The target is a DUF4352 domain-containing protein from Mycobacteriaceae.

Target sequence: MNRSPTRFGPPLPAGTVLTVLDVDRSGTPDQGYCTAVITDGTTRWTAEGVGGYTPIPPEGVTSLCNLPGPVQFTFLLPDDVVPTALDVTNNGQITVRMVL

Starting binder: LNFPDFDGAAFLLRIHFDAGDASLTFFLLARRPPGARFVFYASPAARRRFRRRLRRFRRRLRQ

Here is the predicted structure of the unmutated complex.
């Protein structure tokens, strides 16, 4: 029984958790390609690309920053990480920084 | 590039942690304070709650 976004792919690496973020941006959509980075203040993890561990987005959620609605980002994090910030980047530049 | 364009702009963030047999879902509302360009903050109370719940989740994973 799937209680979260459906995923296909290999078992998660030991000691990791799959972390899925939906970012619902109010305002102007970004242009071009975007990605996201999570940090715990010391280490940075870049969002996974489409496929592999990335779940199929639920209805109404996109994987593209130039479409309206929430954008899904997926991370493989060590299971002991406490995120302190999320950066959304566009063409290599931070366009949003969320302090957690 | 102009990002984001409005004072008071907000993001709703849904964070889901999945460790197979255990999961945690959390919602955070982050707002841009007046005068900030692209930095958004969740409230201090929401940040404390997020960290506390995440610590409990991690503790369960180690059982």
């Amino acid at each position: 029984m799937n209680r979260s976004p459906t995923r296909f792919g290999p078992p998660l690496p030991a000691g990791t958790v799959l972390t899925v973020l939906d970012v619902d941006r109010s305002g102007t959509p970004d242009q071009g390609y975007c990605t996201a980075v999570i940090t715990d203040g010391t280490t940075r993890w870049t969002a996974e690309g489409v496929g592999g561990y990335t779940p199929i987005p639920p209805e109404g959620v996109t994987s593209l920053c130039n479409l309206p609605g929430p954008v899904q980002f997926t991370f493989l994090l060590p299971d002991d990480v406490v995120p302190t910030a999320l950066d959304v980047t566009n063409n290599g530049q931070i366009t949003v920084r969320m302090v957690l | 590039l102009n990002f984001p364009d409005f004072d008071g702009a907000a993001f709703l963030l849904r964070i889901h942690f999945d460790a197979g047999d255990a999961s945690l879902t959390f919602f955070l509302l982050a707002r841009r304070p007046p005068g900030a360009r692209f930095v958004f903050y969740a409230s201090p109370a929401a940040r404390r709650r997020f960290r506390r719940r995440l610590r409990r989740f991690r503790r369960r994973l180690r059982q």

All structures and effects described here come from computational predictions assessed at the binding interface, not from measurements.

## Round 1: positions 18 and 38

The binder changes D to Y at position 18 and F to H at position 38. D18 pairs its backbone with target L18, while F38 pairs with target R97 and rests against I94.

Predicted affinity increases, making this the baseline. Both pairings survive, and H38 now touches target T95. Y18 packs against target R3, S4, P5, L18 and V20 and hydrogen-bonds to the R3 backbone. That added coverage probably helps, though neither substitution is tested alone.

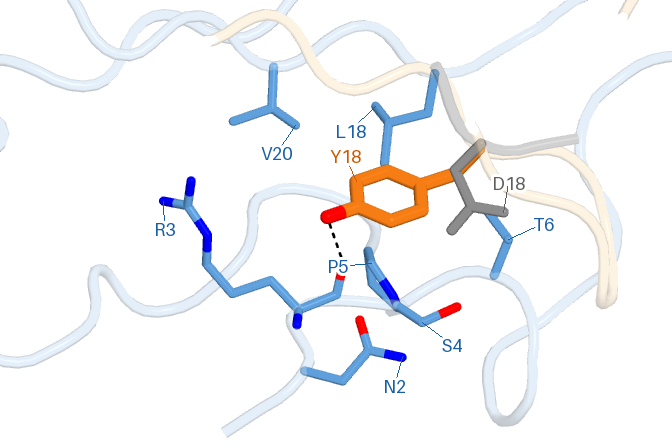
D to Y at position 18 beside target N2 to T6, L18 and V20, with the old side chain gray, the new one orange and target residues blue. Only one of the repeated predictions is pictured each time, with dashes for its possible hydrogen bonds; the description keeps to bonds found in a majority of the models.

## Round 2: positions 11 and 16

Next come F to L at position 11 and H to Q at position 16. F11 contacts target V23, R25, V96 and M98; H16 hydrogen-bonds to target R3 and touches V20.

Predicted affinity is about the same, so the baseline stays. L11 reaches only V96 and M98, and Q16 keeps only backbone pairing with V20. New packing by binder L13 and V39 may compensate.

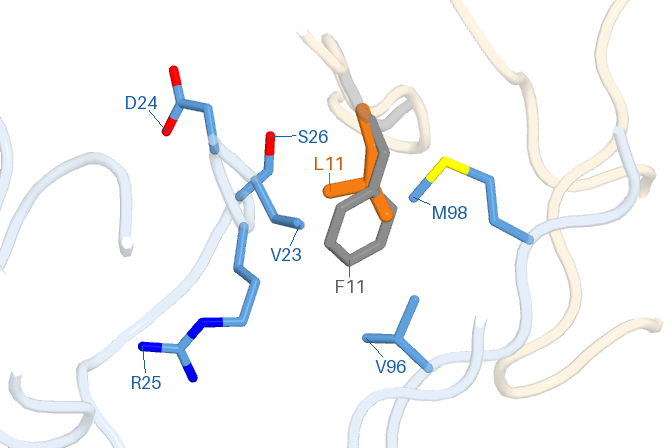
F to L at position 11, near target V23, R25, V96 and M98.

## Round 3: positions 11 and 13

In the binder's first strand, F goes to K at position 11 and L to H at position 13. Together, the original residues cover target V23, R25, L86, V96 and M98.

This is a far poorer predicted binder and is dropped. Both new side chains touch only target D24, and binder L12 loses its backbone bond to D24. Polar groups probably suit this largely hydrophobic patch badly.

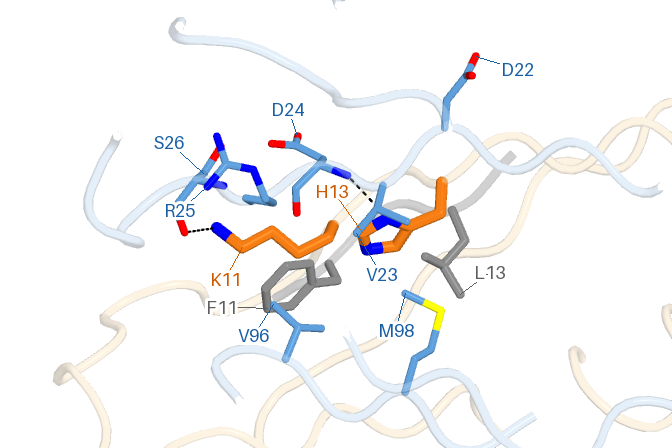
F to K at position 11 and L to H at position 13, near target V23, D24, V96 and M98.

## Round 4: positions 35 and 38

Two loop residues change: G to D at position 35 and H to F at position 38. G35 has no stable target contact, and H38 touches target T95 and pairs with R97.

The variant comes out behind in the prediction and is discarded. The contacts are unchanged and do not explain why.

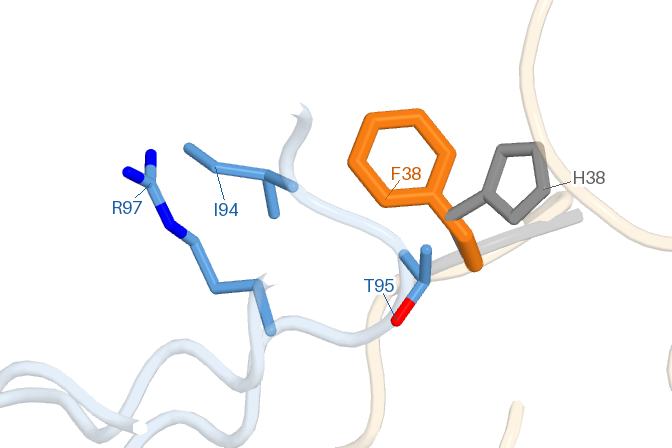
H to F at position 38, beside target I94, T95 and R97.

## Round 5: positions 30 and 41

This round makes A to F at position 30 and Y to V at position 41. A30, in the second strand, only grazes target M98, while Y41, in the third, lies against target V99.

The pair is expected to enhance affinity and becomes the baseline. F30 reaches both M98 and L100 of the target, and V41 still touches V99. The ring plausibly fills hydrophobic space that alanine leaves empty.

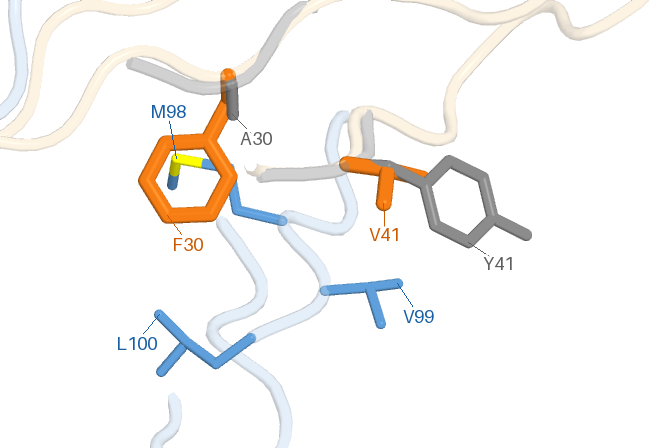
A to F at position 30 and Y to V at position 41, beside target M98, V99 and L100.

## Round 6: positions 16 and 30

Here H goes to Q at position 16 and F to L at position 30. H16 engages target R3 and V20, and F30 spans target M98 and L100.

Predicted affinity decreases, and the baseline holds. Q16 and binder Y18 lose R3, and L30 misses L100, despite new polar contacts elsewhere. Since Q16 is tolerated in round 2, the smaller residue at 30 is the likelier cause.

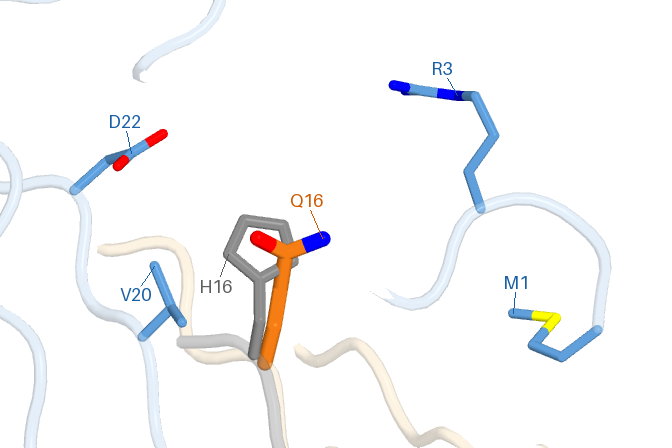
H to Q at position 16, near target R3, V20 and D22.

## Round 7: positions 16 and 40

The substitutions are H to V at position 16, which contacts target R3 and V20, and F to Y at position 40, which packs against target V96 and pairs with R97 and V99.

They are predicted to impair binding and are not kept. Y40 preserves the contacts, but V16 retains only backbone pairing, and binder Y18 loses target R3 and S4. Those losses, or a hydroxyl in hydrophobic surroundings, could be responsible.

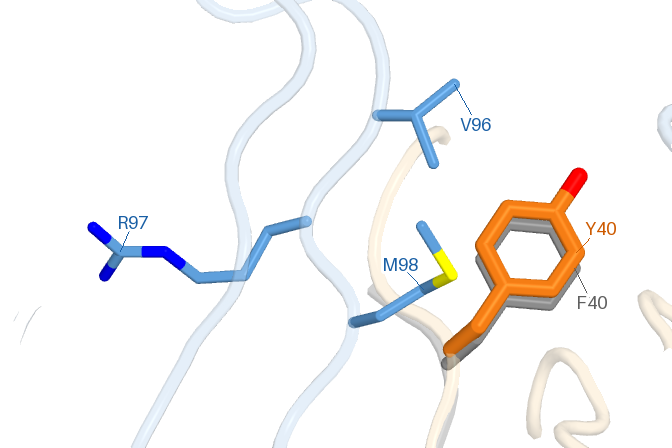
F to Y at position 40, beside target V96, R97 and M98.

## Round 8: positions 38 and 39

Now H becomes L at position 38 and V becomes L at position 39. H38 pairs with target R97 and both touches and hydrogen-bonds to T95; V39 just brushes target R97 and V99.

The prediction is essentially level, leaving the baseline in place. L38 gives up the T95 hydrogen bond while L39 packs against R97 and V99, so the effects may cancel.

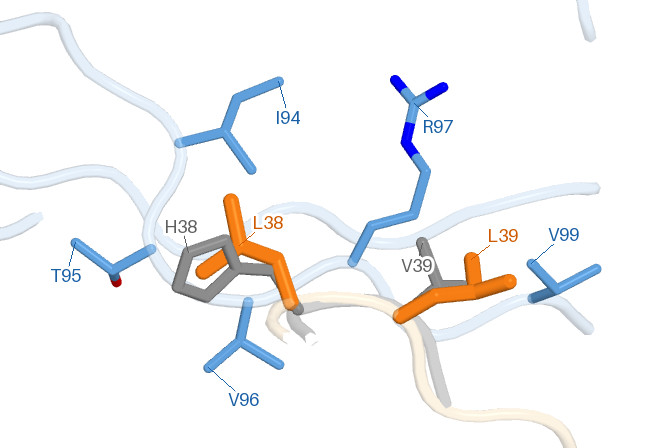
H to L at position 38 and V to L at position 39, near target T95, R97 and V99.

## Round 9: positions 13 and 38

This variant has L to F at position 13 and H to Q at position 38. L13 sits against target V23 and L86, and H38 against target T95 and R97.

It is expected to reduce affinity and is set aside. Q38 keeps the same contacts and F13 adds target L21 and M98, but binder H16 and Y18 lose target R3. The larger ring may shift the first strand.

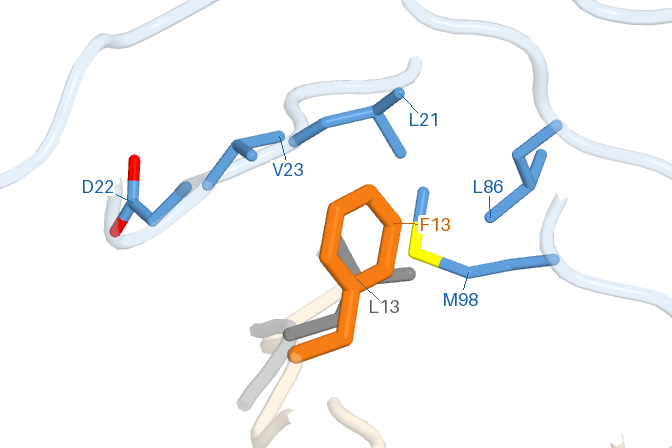
L to F at position 13, among target L21, V23, L86 and M98.

## Round 10: positions 13 and 42

The binder takes L to R at position 13 and A to Y at position 42. L13 contacts target V23 and L86, while A42 makes a backbone hydrogen bond to target V99.

The result is a poorer predicted binder, so the baseline stands. Y42 trades that bond for packing on target L100. R13 hardly reaches target D22 and D24, and binder F11 and H16 also lose contacts. A charge at this hydrophobic site is the likely problem.

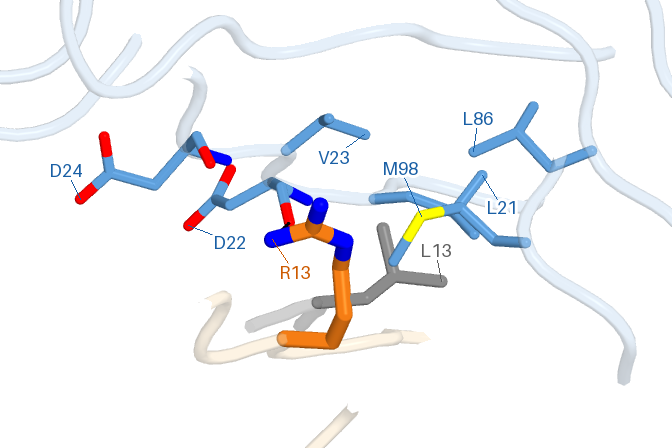
L to R at position 13, near target D22, V23, D24 and L86.

## Round 11: positions 13 and 30

Next are L to N at position 13 and F to M at position 30. L13 covers target V23 and L86, and F30 covers target M98 and L100.

Predicted affinity decreases, and neither is retained. N13 only skims target D22, M30 touches V99 instead of L100, and binder H16 and Y18 lose target R3. Poorer hydrophobic packing at either site could explain it.

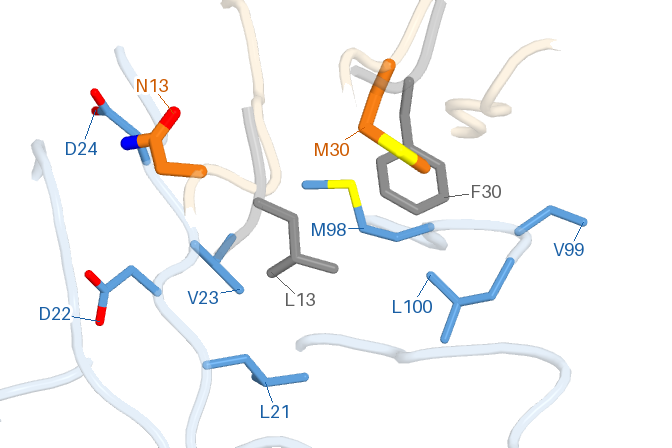
L to N at position 13 and F to M at position 30, near target D22, V23 and M98 to L100.

## Round 12: positions 14 and 51

R changes to H at position 14, and R to G at position 51 in the helix. R14 touches and pairs with target D22, and R51 hydrogen-bonds to the backbone of target L100.

Predicted binding shows no clear change, and the baseline remains. H14 keeps both D22 contacts, while G51 makes no lasting contact. Neither arginine appears essential.

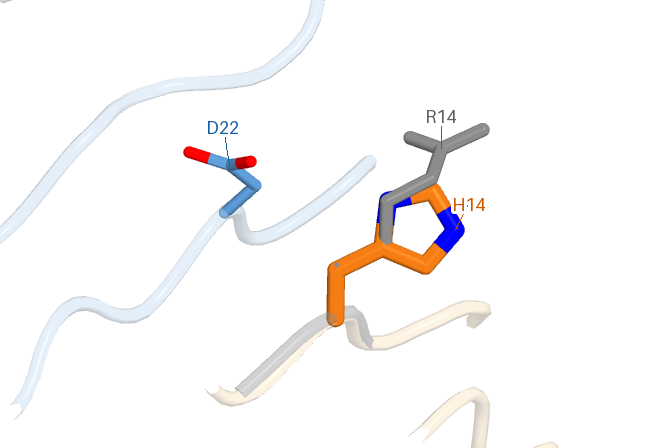
R to H at position 14, beside target D22.

## Round 13: positions 13 and 42

This round combines L to F at position 13 with A to F at position 42. L13 packs against target V23 and L86, and A42 pairs with target V99.

The design comes out behind in the prediction and is dropped. F13 adds target M98, and F42 swaps the V99 bond for contact with L100. As in round 9, binder H16 and Y18 lose target R3, again suggesting that F13 displaces the strand.

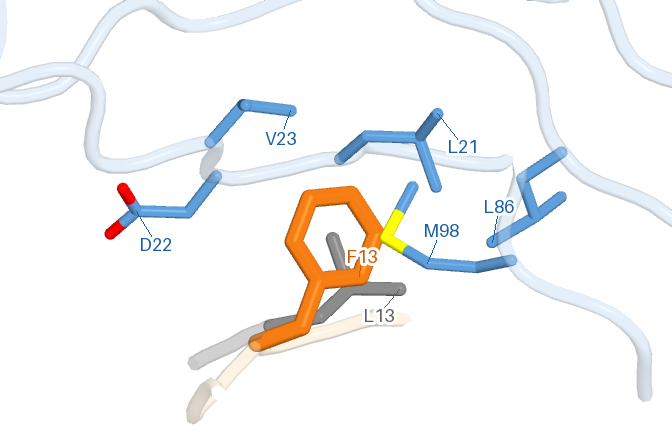
L to F at position 13, near target V23, L86 and M98.

## Round 14: positions 41 and 42

The substitutions are V to Y at position 41 and A to Y at position 42. Both old residues meet target V99, V41 by packing and A42 through its backbone.

The pair is predicted to improve binding and becomes the baseline. Y41, the starting residue, touches V99, while Y42 gives up the backbone bond and packs against target L100. Aromatic cover here probably helps, which suggests that R13 drives the decline in round 10.

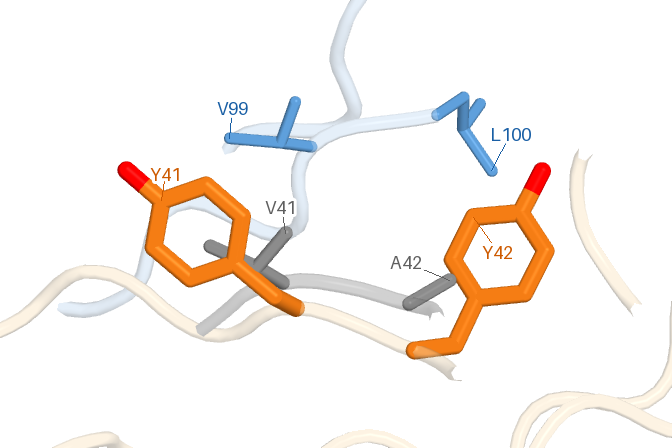
V to Y at position 41 and A to Y at position 42, beside target V99 and L100.

## Round 15: positions 12 and 30

Here L goes to A at position 12 and F to M at position 30. L12 pairs its backbone with target D24, and F30 contacts target M98 and L100.

This is expected to reduce affinity, so the baseline is kept. A12 preserves the pairing, but M30 again misses L100. Binder F11 also loses target V23, and binder R14 its salt bridge to target D22. Any of these losses may contribute.

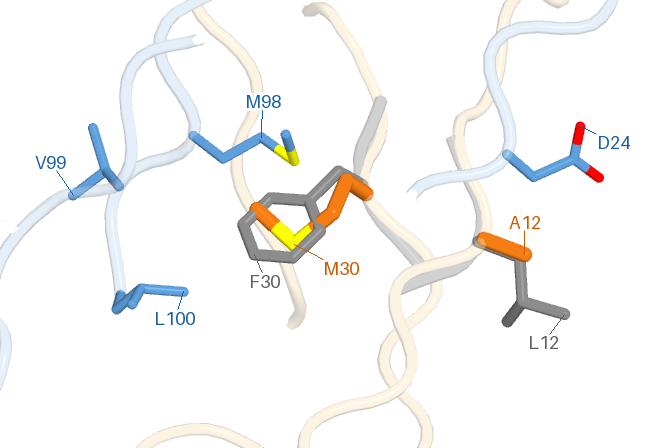
L to A at position 12 and F to M at position 30, near target D24 and M98 to L100.

## Round 16: positions 38 and 42

The binder changes H to P at position 38 and Y to A at position 42. H38 pairs with target R97, and Y42 rests against target L100.

Predicted affinity decreases, and both are rejected. P38 keeps a backbone bond to R97, while A42 regains the V99 bond but leaves L100. Losing the ring may be the cost, although proline's rigidity could also matter.

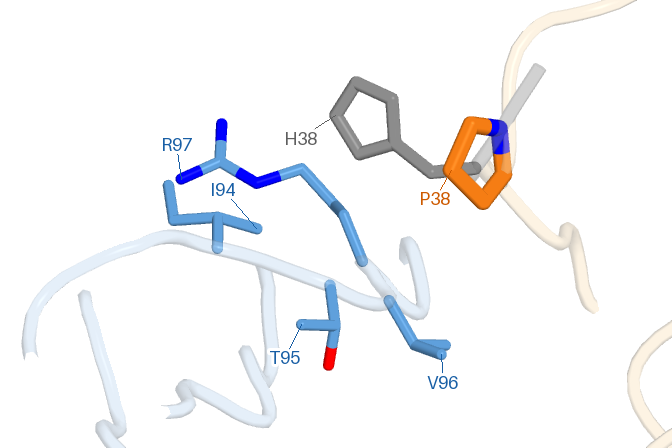
H to P at position 38, beside target I94 to R97.

## The resulting design

The best design comes from round 14: LNFPDFDGAAFLLRIHFYAGDASLTFFLLFRRPPGARHVFYYSPAARRRFRRRLRRFRRRLRQ

It differs from the start by Y18, F30, H38 and Y42, and is a far better predicted binder, with a confidently modelled interface.

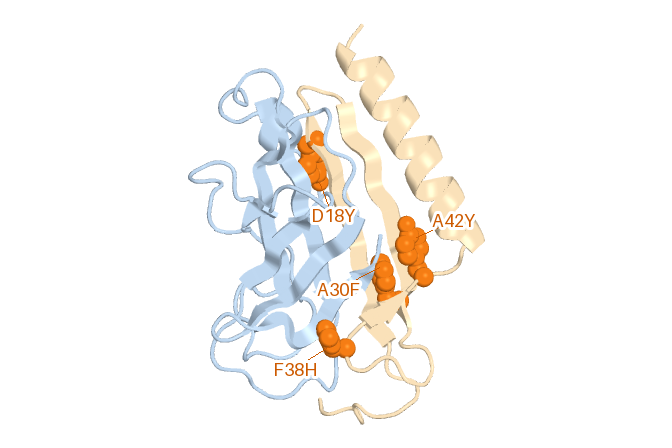
The whole final complex, with the target pale blue, the binder pale orange and side chains that differ from the start as orange spheres.

## What the predictions favor

The predictions favor backbone pairing along two target strands: binder positions 12, 14, 16 and 18 with target L18 to D24, and positions 38 and 40 with target R97 and V99. Between them, target L21, V23, L86, V96 and M98 call for hydrophobic side chains: F or L at binder position 11, L at 13 and F at 40.

Aromatic residues are favored at both ends, with binder Y18 against target R3 to T6, and F30 and Y42 against target L100. Histidine is a reasonable choice at 16 and 38, while 14, 39 and 51 appear more tolerant.

Substitutions were tested in pairs, so individual effects remain inferences. The predictions argue against polar or charged residues at 11 and 13, a bulky ring at 13, and leucine or methionine at 30, which fail to reach target L100.